# Designing a minibinder for an SCP domain-containing protein

The target is an SCP domain-containing protein from Rhodobacterales.

Target sequence: MACTVPPNYIELARQLMLQINQERAHFHLPDFRMSSQLTKVAQAHACDNASHNRLSHIGTGGSSLGARVITKGYDFRFVTENVALGYSTHVQVLKAWLQSSSHRKNILDGRTNELGVAVALGRDGRMHWVMNGGVR

Starting binder sequence: MRNIASEVKNKEEALEVLADVFDELGMDLELIDETYSKLKKNGKHLVITSKGFVYVSERKRKDGNKVYLDVAYGEPDENPF

A model of the two together, with the target as the first chain:
Amino acid sequence: MACTVPPNYIELARQLMLQINQERAHFHLPDFRMSSQLTKVAQAHACDNASHNRLSHIGTGGSSLGARVITKGYDFRFVTENVALGYSTHVQVLKAWLQSSSHRKNILDGRTNELGVAVALGRDGRMHWVMNGGVR
Amino acid sequence: MRNIASEVKNKEEALEVLADVFDELGMDLELIDETYSKLKKNGKHLVITSKGFVYVSERKRKDGNKVYLDVAYGEPDENPF
């Protein structure tokens, strides 16, 4: 299924990653490194959620986080996921995640060192965001 | 609701994953042994208490013998199962 993304999606994803790393630096945590595999996981799941106008950690066909990550070739010891719907900027989505204890915990997790982020557009024009953190 | 996945090399690591999740929710740690027993028997198990829910599945990778747990968990009103 074709995936629609915002025209500025590369910049939104880049800025989101940079600001996540700025937040980690405030807590003396190492920066996440970008992972192409986790970015592909995030993009596929953002597209899946957007296609179904859905905010979920469970993908089409009942796919779990671990299964989706394995499908993209990421051999993990531990992996996490944040999802969000309806925020128009990287600043808004990051603020919302930091205000949620579970999402904040994933951003500030000392065990993970790699990151993928993505954003897709739903048919109603709302943005679907996904962040996947991991460690091999 | 939170979703994580973690490789587990043995029973002890699986119990540690469950303990961390139960502790985060404030669920009774005494439930962990029964939860693990049912997970091993059925490949998956859902625990629901007044403090929260935990849905855990055990999975194997096809290209190796590595085992991982997929865990979805959260407050009782977040339970989609």
């Amino acid at each position: 299924m074709a995936c629609t993304v915002p025209p500025n999606y590369i910049e939104l994803a880049r800025q989101l990653m940079l600001q996540i790393n700025q937040e980690r630096a405030h807590f003396h945590l190492p920066d996440f490194r970008m992972s192409s595999q986790l970015t592909k996981v995030a993009q596929a799941h953002a597209c899946d959620n957007a296609s179904h106008n859905r905010l979920s950690h469970i993908g089409t066909g009942g796919s779990s986080l671990g299964a989706r990550v394995i499908t993209k070739g990421y051999d993990f010891r531990f992996v996490t996921e944040n999802v969000a719907l309806g925020y128009s900027t990287h600043v808004q989505v990051l603020k919302a995640w930091l205000q949620s204890s579970s999402h904040r915990k994933n951003i500030l997790d000392g065990r993970t060192n790699e990151l993928g982020v993505a954003v897709a557009l739903g048919r109603d024009g709302r943005m679907h965001w996904v962040m996947n953190g991991g460690v091999r | 609701m939170r979703n994580i996945a973690s490789e587990v090399k043995n029973k002890e690591e699986a119990l540690e994953v469950l303990a961390d999740v139960f502790d985060e929710l404030g669920m009774d740690l005494e439930l962990i042994d029964e939860t693990y027993s049912k997970l091993k028997k059925n490949g998956k198990h859902l625990v629901i208490t007044s403090k929260g829910f935990v849905y855990v599945s055990e999975r194997k990778r096809k290209d190796g013998n590595k085992v991982y747990l997929d865990v979805a968990y959260g407050e009782p009103d977040e339970n989609p199962f």

Every complex described here is a computer model, and every binding outcome is predicted from those models rather than measured.

## 1. What do R2W and A5M do together?

Predicted affinity decreases sharply. In the starting binder, both positions lie on the first strand. R2 hydrogen-bonds to the target's N106 and forms a salt bridge with D109, while A5 rests against the target's F76 and pairs backbones with V79. The variant has no reliable docking, so neither swap can be singled out. The starting design remains the template.

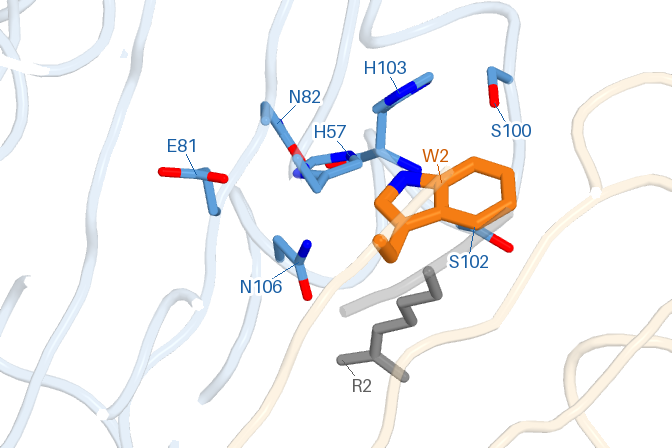
R2W near the target's H57, S102, H103 and N106, with the old side chain gray, the new one orange and target residues blue. Here and below, any dashes link polar atoms that lie close in one sampled model; the description keeps to bonds found in a majority of the models.

## 2. How does R2K fare?

Predicted affinity again decreases steeply. Lysine keeps the positive charge, but of arginine's contacts with the target's S102, K105, N106 and D109, it retains only S102. Charge alone is evidently not enough, and the lost hydrogen bond to N106 may be part of the cost. The swap is dropped.

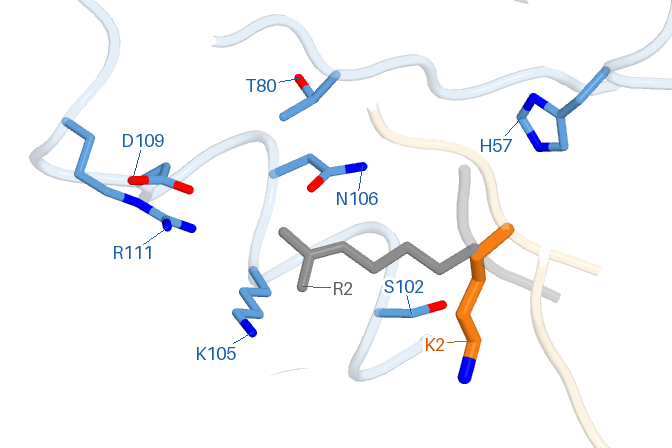
R2K beside the target's S102, K105, N106 and D109.

## 3. What happens with A5D?

The result is a large decrease in predicted affinity. The model cannot place this binder with confidence, so there are no new contacts to read. Alanine's methyl group lies against the target's F76, and a charged group plausibly suits that nonpolar surface poorly. The template keeps A5.

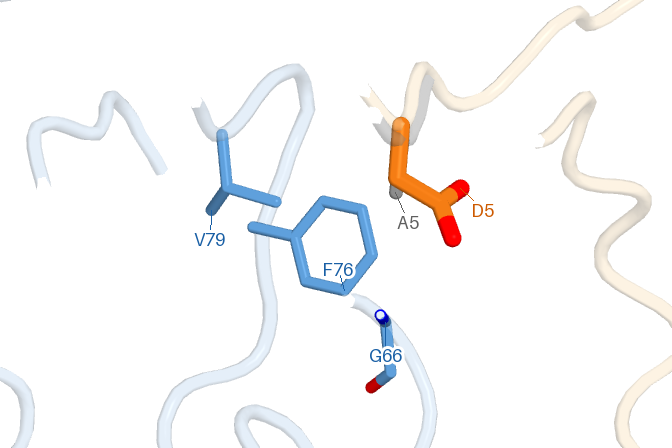
A5D with the target's G66, F76 and V79.

## 4. What is the effect of I4F?

Predicted affinity increases. Isoleucine, on the binder's first strand, touches the target's F78, whereas phenylalanine reaches both F78 and T80. The broad ring probably covers more of this target strand while keeping the contact hydrophobic. This variant becomes the template.

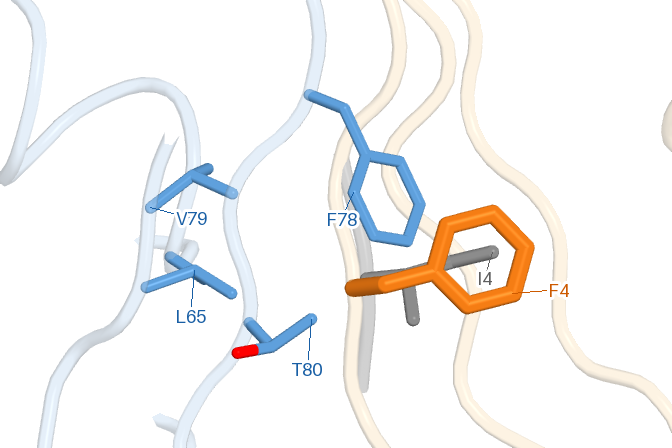
I4F alongside the target's F78, V79 and T80.

## 5. What comes of combining R2N and Y68I?

The pair brings an increase in predicted affinity. Asparagine gives up the salt bridge to the target's D109 but keeps the S102 contact and the N106 hydrogen bond. It also removes a positive charge from beside the target's K105 and R111. On the binder's fourth strand, isoleucine retains tyrosine's contact with the target's F76 but loses those with G66, A67 and I70.

Neither swap can be credited alone, though the contrast with R2K suggests that position 2 needs the N106 bond more than the salt bridge. Both swaps enter the template.

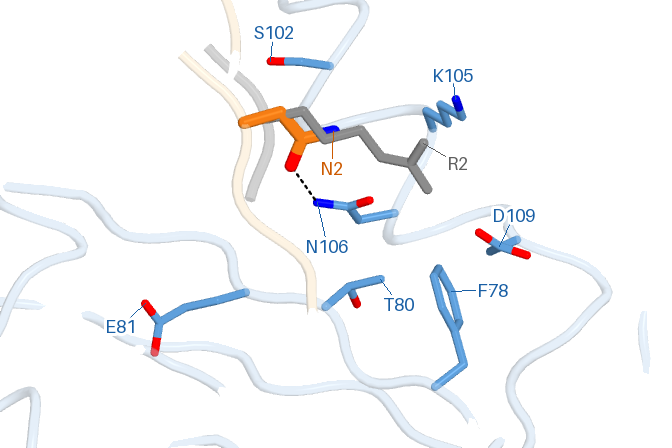
R2N among the target's S102, K105, N106 and D109.

## 6. Where does R61D lead?

It leads to a decrease in predicted affinity. From a binder loop, R61 forms a salt bridge with the target's D75 and hydrogen-bonds to the backbone of F76. Aspartate loses both and sets one negative charge near another. The binder's K66 picks up a salt bridge to D75, apparently without making up the difference. R61 stays.

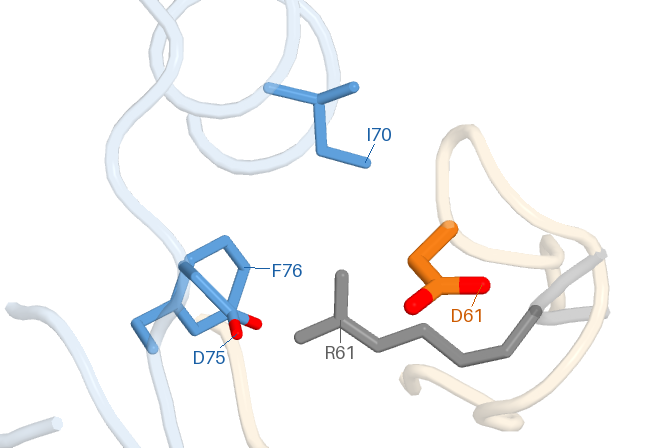
R61D near the target's I70, D75 and F76.

## 7. How do I68D and Y73M compare with the template?

Predicted affinity is essentially unchanged. Aspartate still touches the target's F76, as isoleucine does. Y73, on the same binder strand, only grazes the target's K105, and methionine makes no lasting contact. Both positions seem tolerant, although opposing effects could cancel. Neither swap is kept.

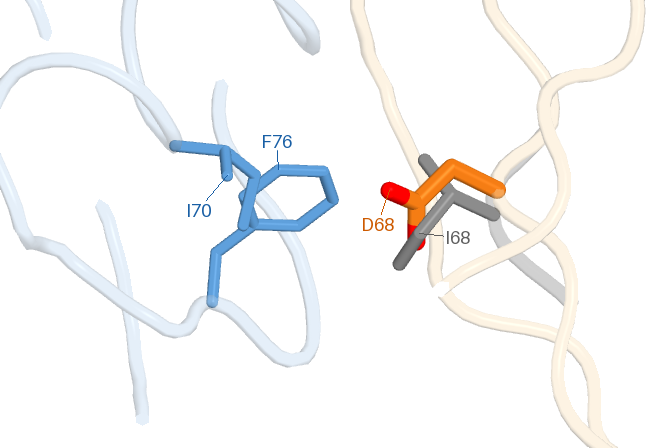
I68D next to the target's I70 and F76.

## 8. What follows from A5S with E24Q?

A steep decrease in predicted affinity follows. Serine preserves alanine's contacts with the target's F76 and V79 and adds a hydrogen bond to the backbone of G66. On the binder's first helix, glutamine still touches the target's K105 but cannot form glutamate's salt bridge. The polar hydroxyl or the missing charge could contribute, but the contacts do not explain so large a loss. The template stands.

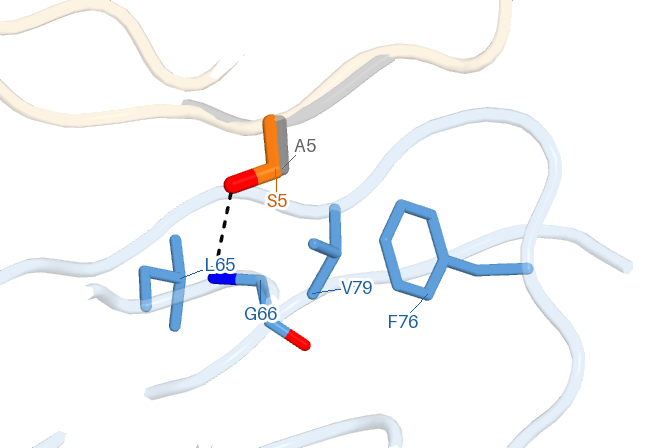
A5S with the target's L65, G66, F76 and V79.

## 9. What does A5Q do?

Predicted affinity decreases sharply. With glutamine in place of the small alanine that meets the target's F76 and V79, no dependable binding arrangement emerges. A longer, polar side chain may be hard to accommodate where the two backbones pair, even when it carries no charge. The swap is discarded.

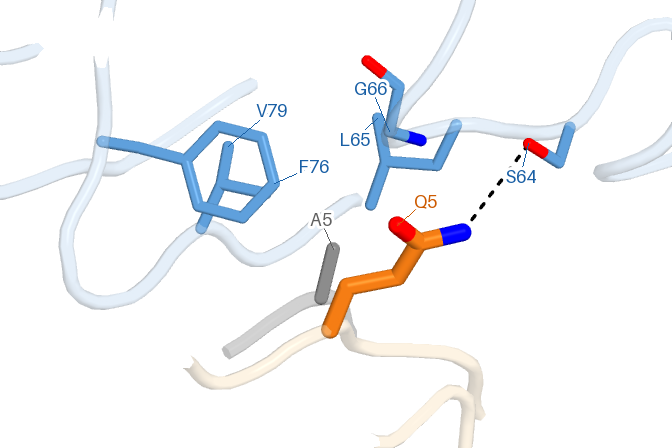
A5Q near the target's L65, G66, F76 and V79.

## 10. How do N3D and A5L fare together?

They produce a large decrease in predicted affinity. In the template, N3 touches the target's H57 and pairs backbones with E81, extending the strand pairing that A5 makes with V79. The variant's placement is too uncertain to show what becomes of these contacts. Leucine's bulk and aspartate's charge are both suspects, and neither swap is carried forward.

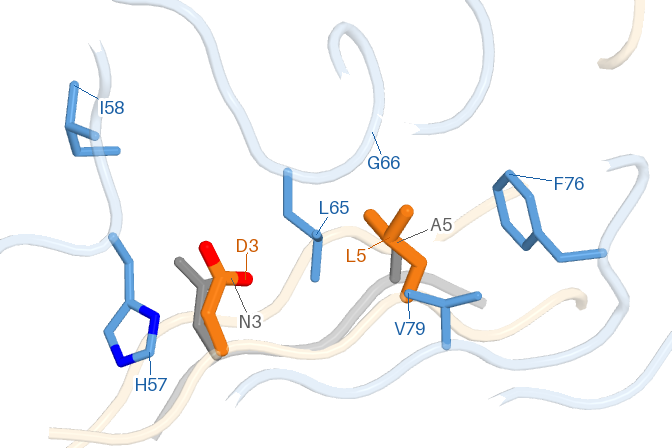
A5L and N3D with the target's H57, I58, L65, F76 and V79.

## 11. What happens with E24Y?

Predicted affinity stays about level. The salt bridge to the target's K105 disappears, but tyrosine lies against that lysine and hydrogen-bonds to S101. The new contacts may offset the lost one, or the bridge may simply contribute little. Either way, position 24 does not appear to require a negative charge. The template retains E24.

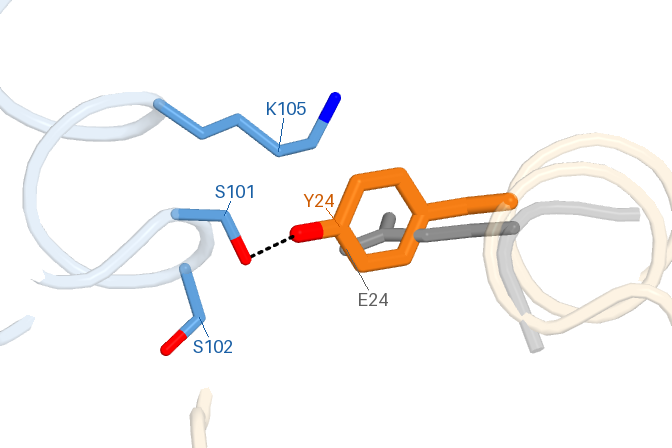
E24Y beside the target's S101, S102 and K105.

## 12. What is the effect of N3Q?

There is no clear change in predicted affinity. Glutamine keeps the contact with the target's H57 and the backbone pairing with E81, and it also reaches L65. The pairing, which either amide residue can supply, may matter more than the added reach. N3 stays.

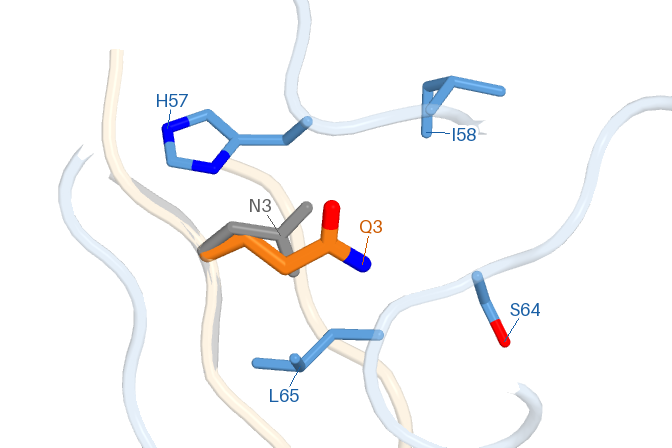
N3Q near the target's H57, I58 and L65.

## 13. How does A5Y fare?

Predicted affinity decreases by a wide margin, and the model finds no convincing way to dock the binder. Although the target's F76 is aromatic, a tyrosine ring probably needs more room than alanine's site offers and may disturb the backbone pairing with V79. The template is unchanged.

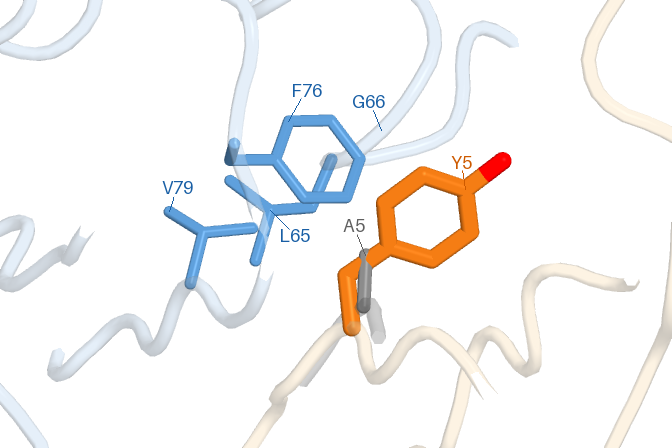
A5Y among the target's L65, G66, F76 and V79.

## 14. What comes of A72L?

Predicted affinity increases. Alanine, on the binder's fourth strand, has no consistent contact with the target. Leucine reaches H57 and I58 in a target loop, and the binder's N3 now touches the target's L65 as well. The longer nonpolar side chain likely fills unused space and buries more hydrophobic surface. This variant is the new template.

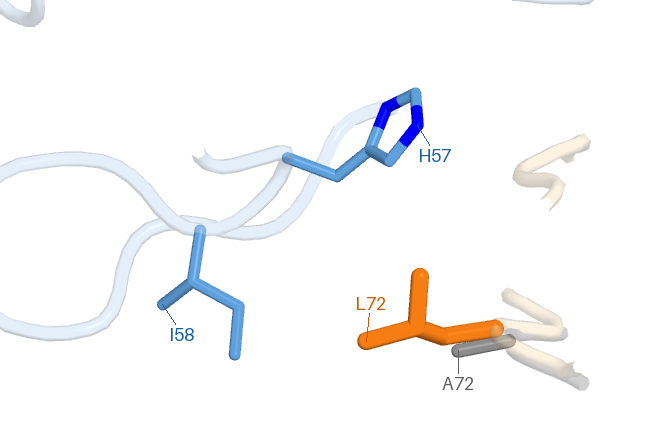
A72L with the target's H57 and I58.

## 15. Where does A5V lead?

Predicted affinity holds roughly steady. Valine preserves the F76 contact and V79 pairing, and its side chain also meets the target's L65, G66 and V79. Meanwhile, the binder's D70 loses its hydrogen bond and contact with the target's S64. A compact nonpolar residue seems to fit here, with the gains perhaps offset by that loss. A5 is retained.

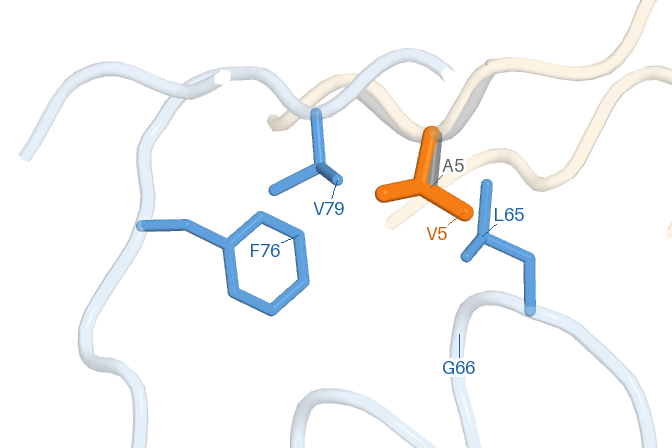
A5V surrounded by the target's L65, G66, F76 and V79.

## 16. What does A5E do?

Predicted affinity decreases. Glutamate keeps alanine's contacts, touches the target's L65 and G66, and hydrogen-bonds to the G66 backbone. The binder's D70 again loses the target's S64, and its R59 loses the target's A67. Placing a charge in nonpolar surroundings is a likely cost, though the contacts do not show why the decrease is milder than with aspartate or glutamine on earlier templates. The swap is dropped.

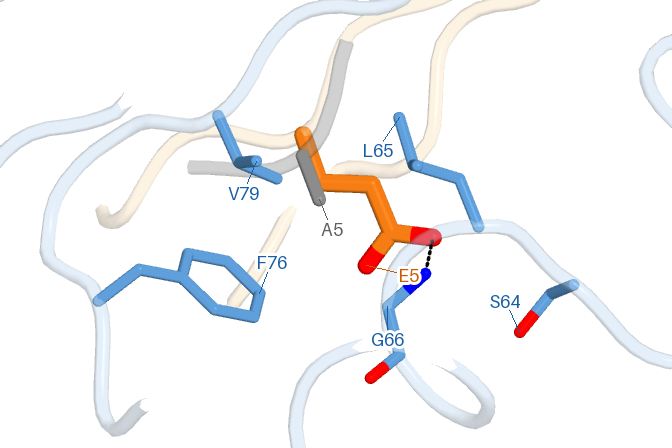
A5E near the target's S64, L65, G66, F76 and V79.

## 17. What follows from F4Q with D70Y?

Predicted affinity decreases steeply. F4Q removes the ring that covers the target's F78 and T80. D70Y removes the binder carboxylate that hydrogen-bonds to the target's S64 and to the backbone of L65 and G66. No trustworthy complex results, so the loss cannot be divided between the swaps. Neither is kept.

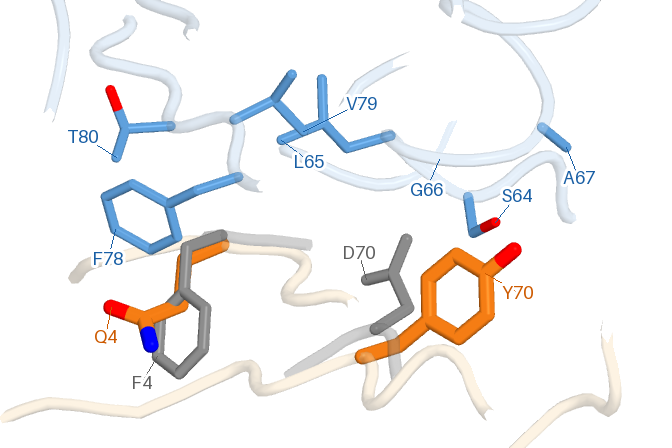
D70Y and F4Q with the target's S64, L65, G66, F78 and T80.

## Which design comes out best?

The best is variant 14, which carries R2N, I4F, Y68I and A72L. Its predicted affinity shows a large increase over the starting design, and its interface is modelled with confidence.

Final binder sequence: MNNFASEVKNKEEALEVLADVFDELGMDLELIDETYSKLKKNGKHLVITSKGFVYVSERKRKDGNKVILDVLYGEPDENPF

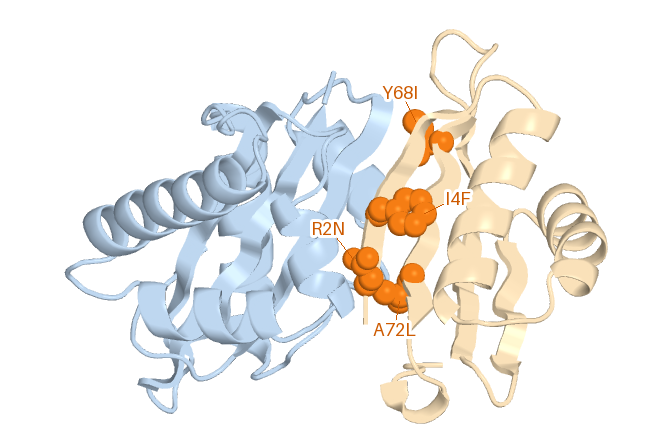
The whole final complex, with the target pale blue, the binder pale orange and side chains that differ from the start as orange spheres.

## What does this target want from a binder?

The predictions favor a binder whose first strand pairs with the target's strand, through backbone hydrogen bonds from N3, A5 and E7 to the target's E81, V79 and R77. Along this binder strand, they favor phenylalanine at position 4, over the target's F78 and T80, and a small nonpolar residue, alanine or valine, at position 5. Position 2 does best with a side chain that hydrogen-bonds to the target's N106, as asparagine and arginine do.

Around this core, the models favor leucine at binder position 72, against the target's H57 and I58, and arginine at 61, opposite the target's D75. The binder's D70 caps the start of a target helix with hydrogen bonds and seems worth keeping, though it is never swapped alone. Binder positions 3 and 24 accept glutamine and tyrosine respectively, and 68 and 73 appear tolerant when changed together.

The predictions argue against lysine at binder position 2 and a negative charge at 61. Above all, they disfavor charged, polar or bulky side chains at position 5, where every variant with anything other than alanine or valine has lower predicted affinity.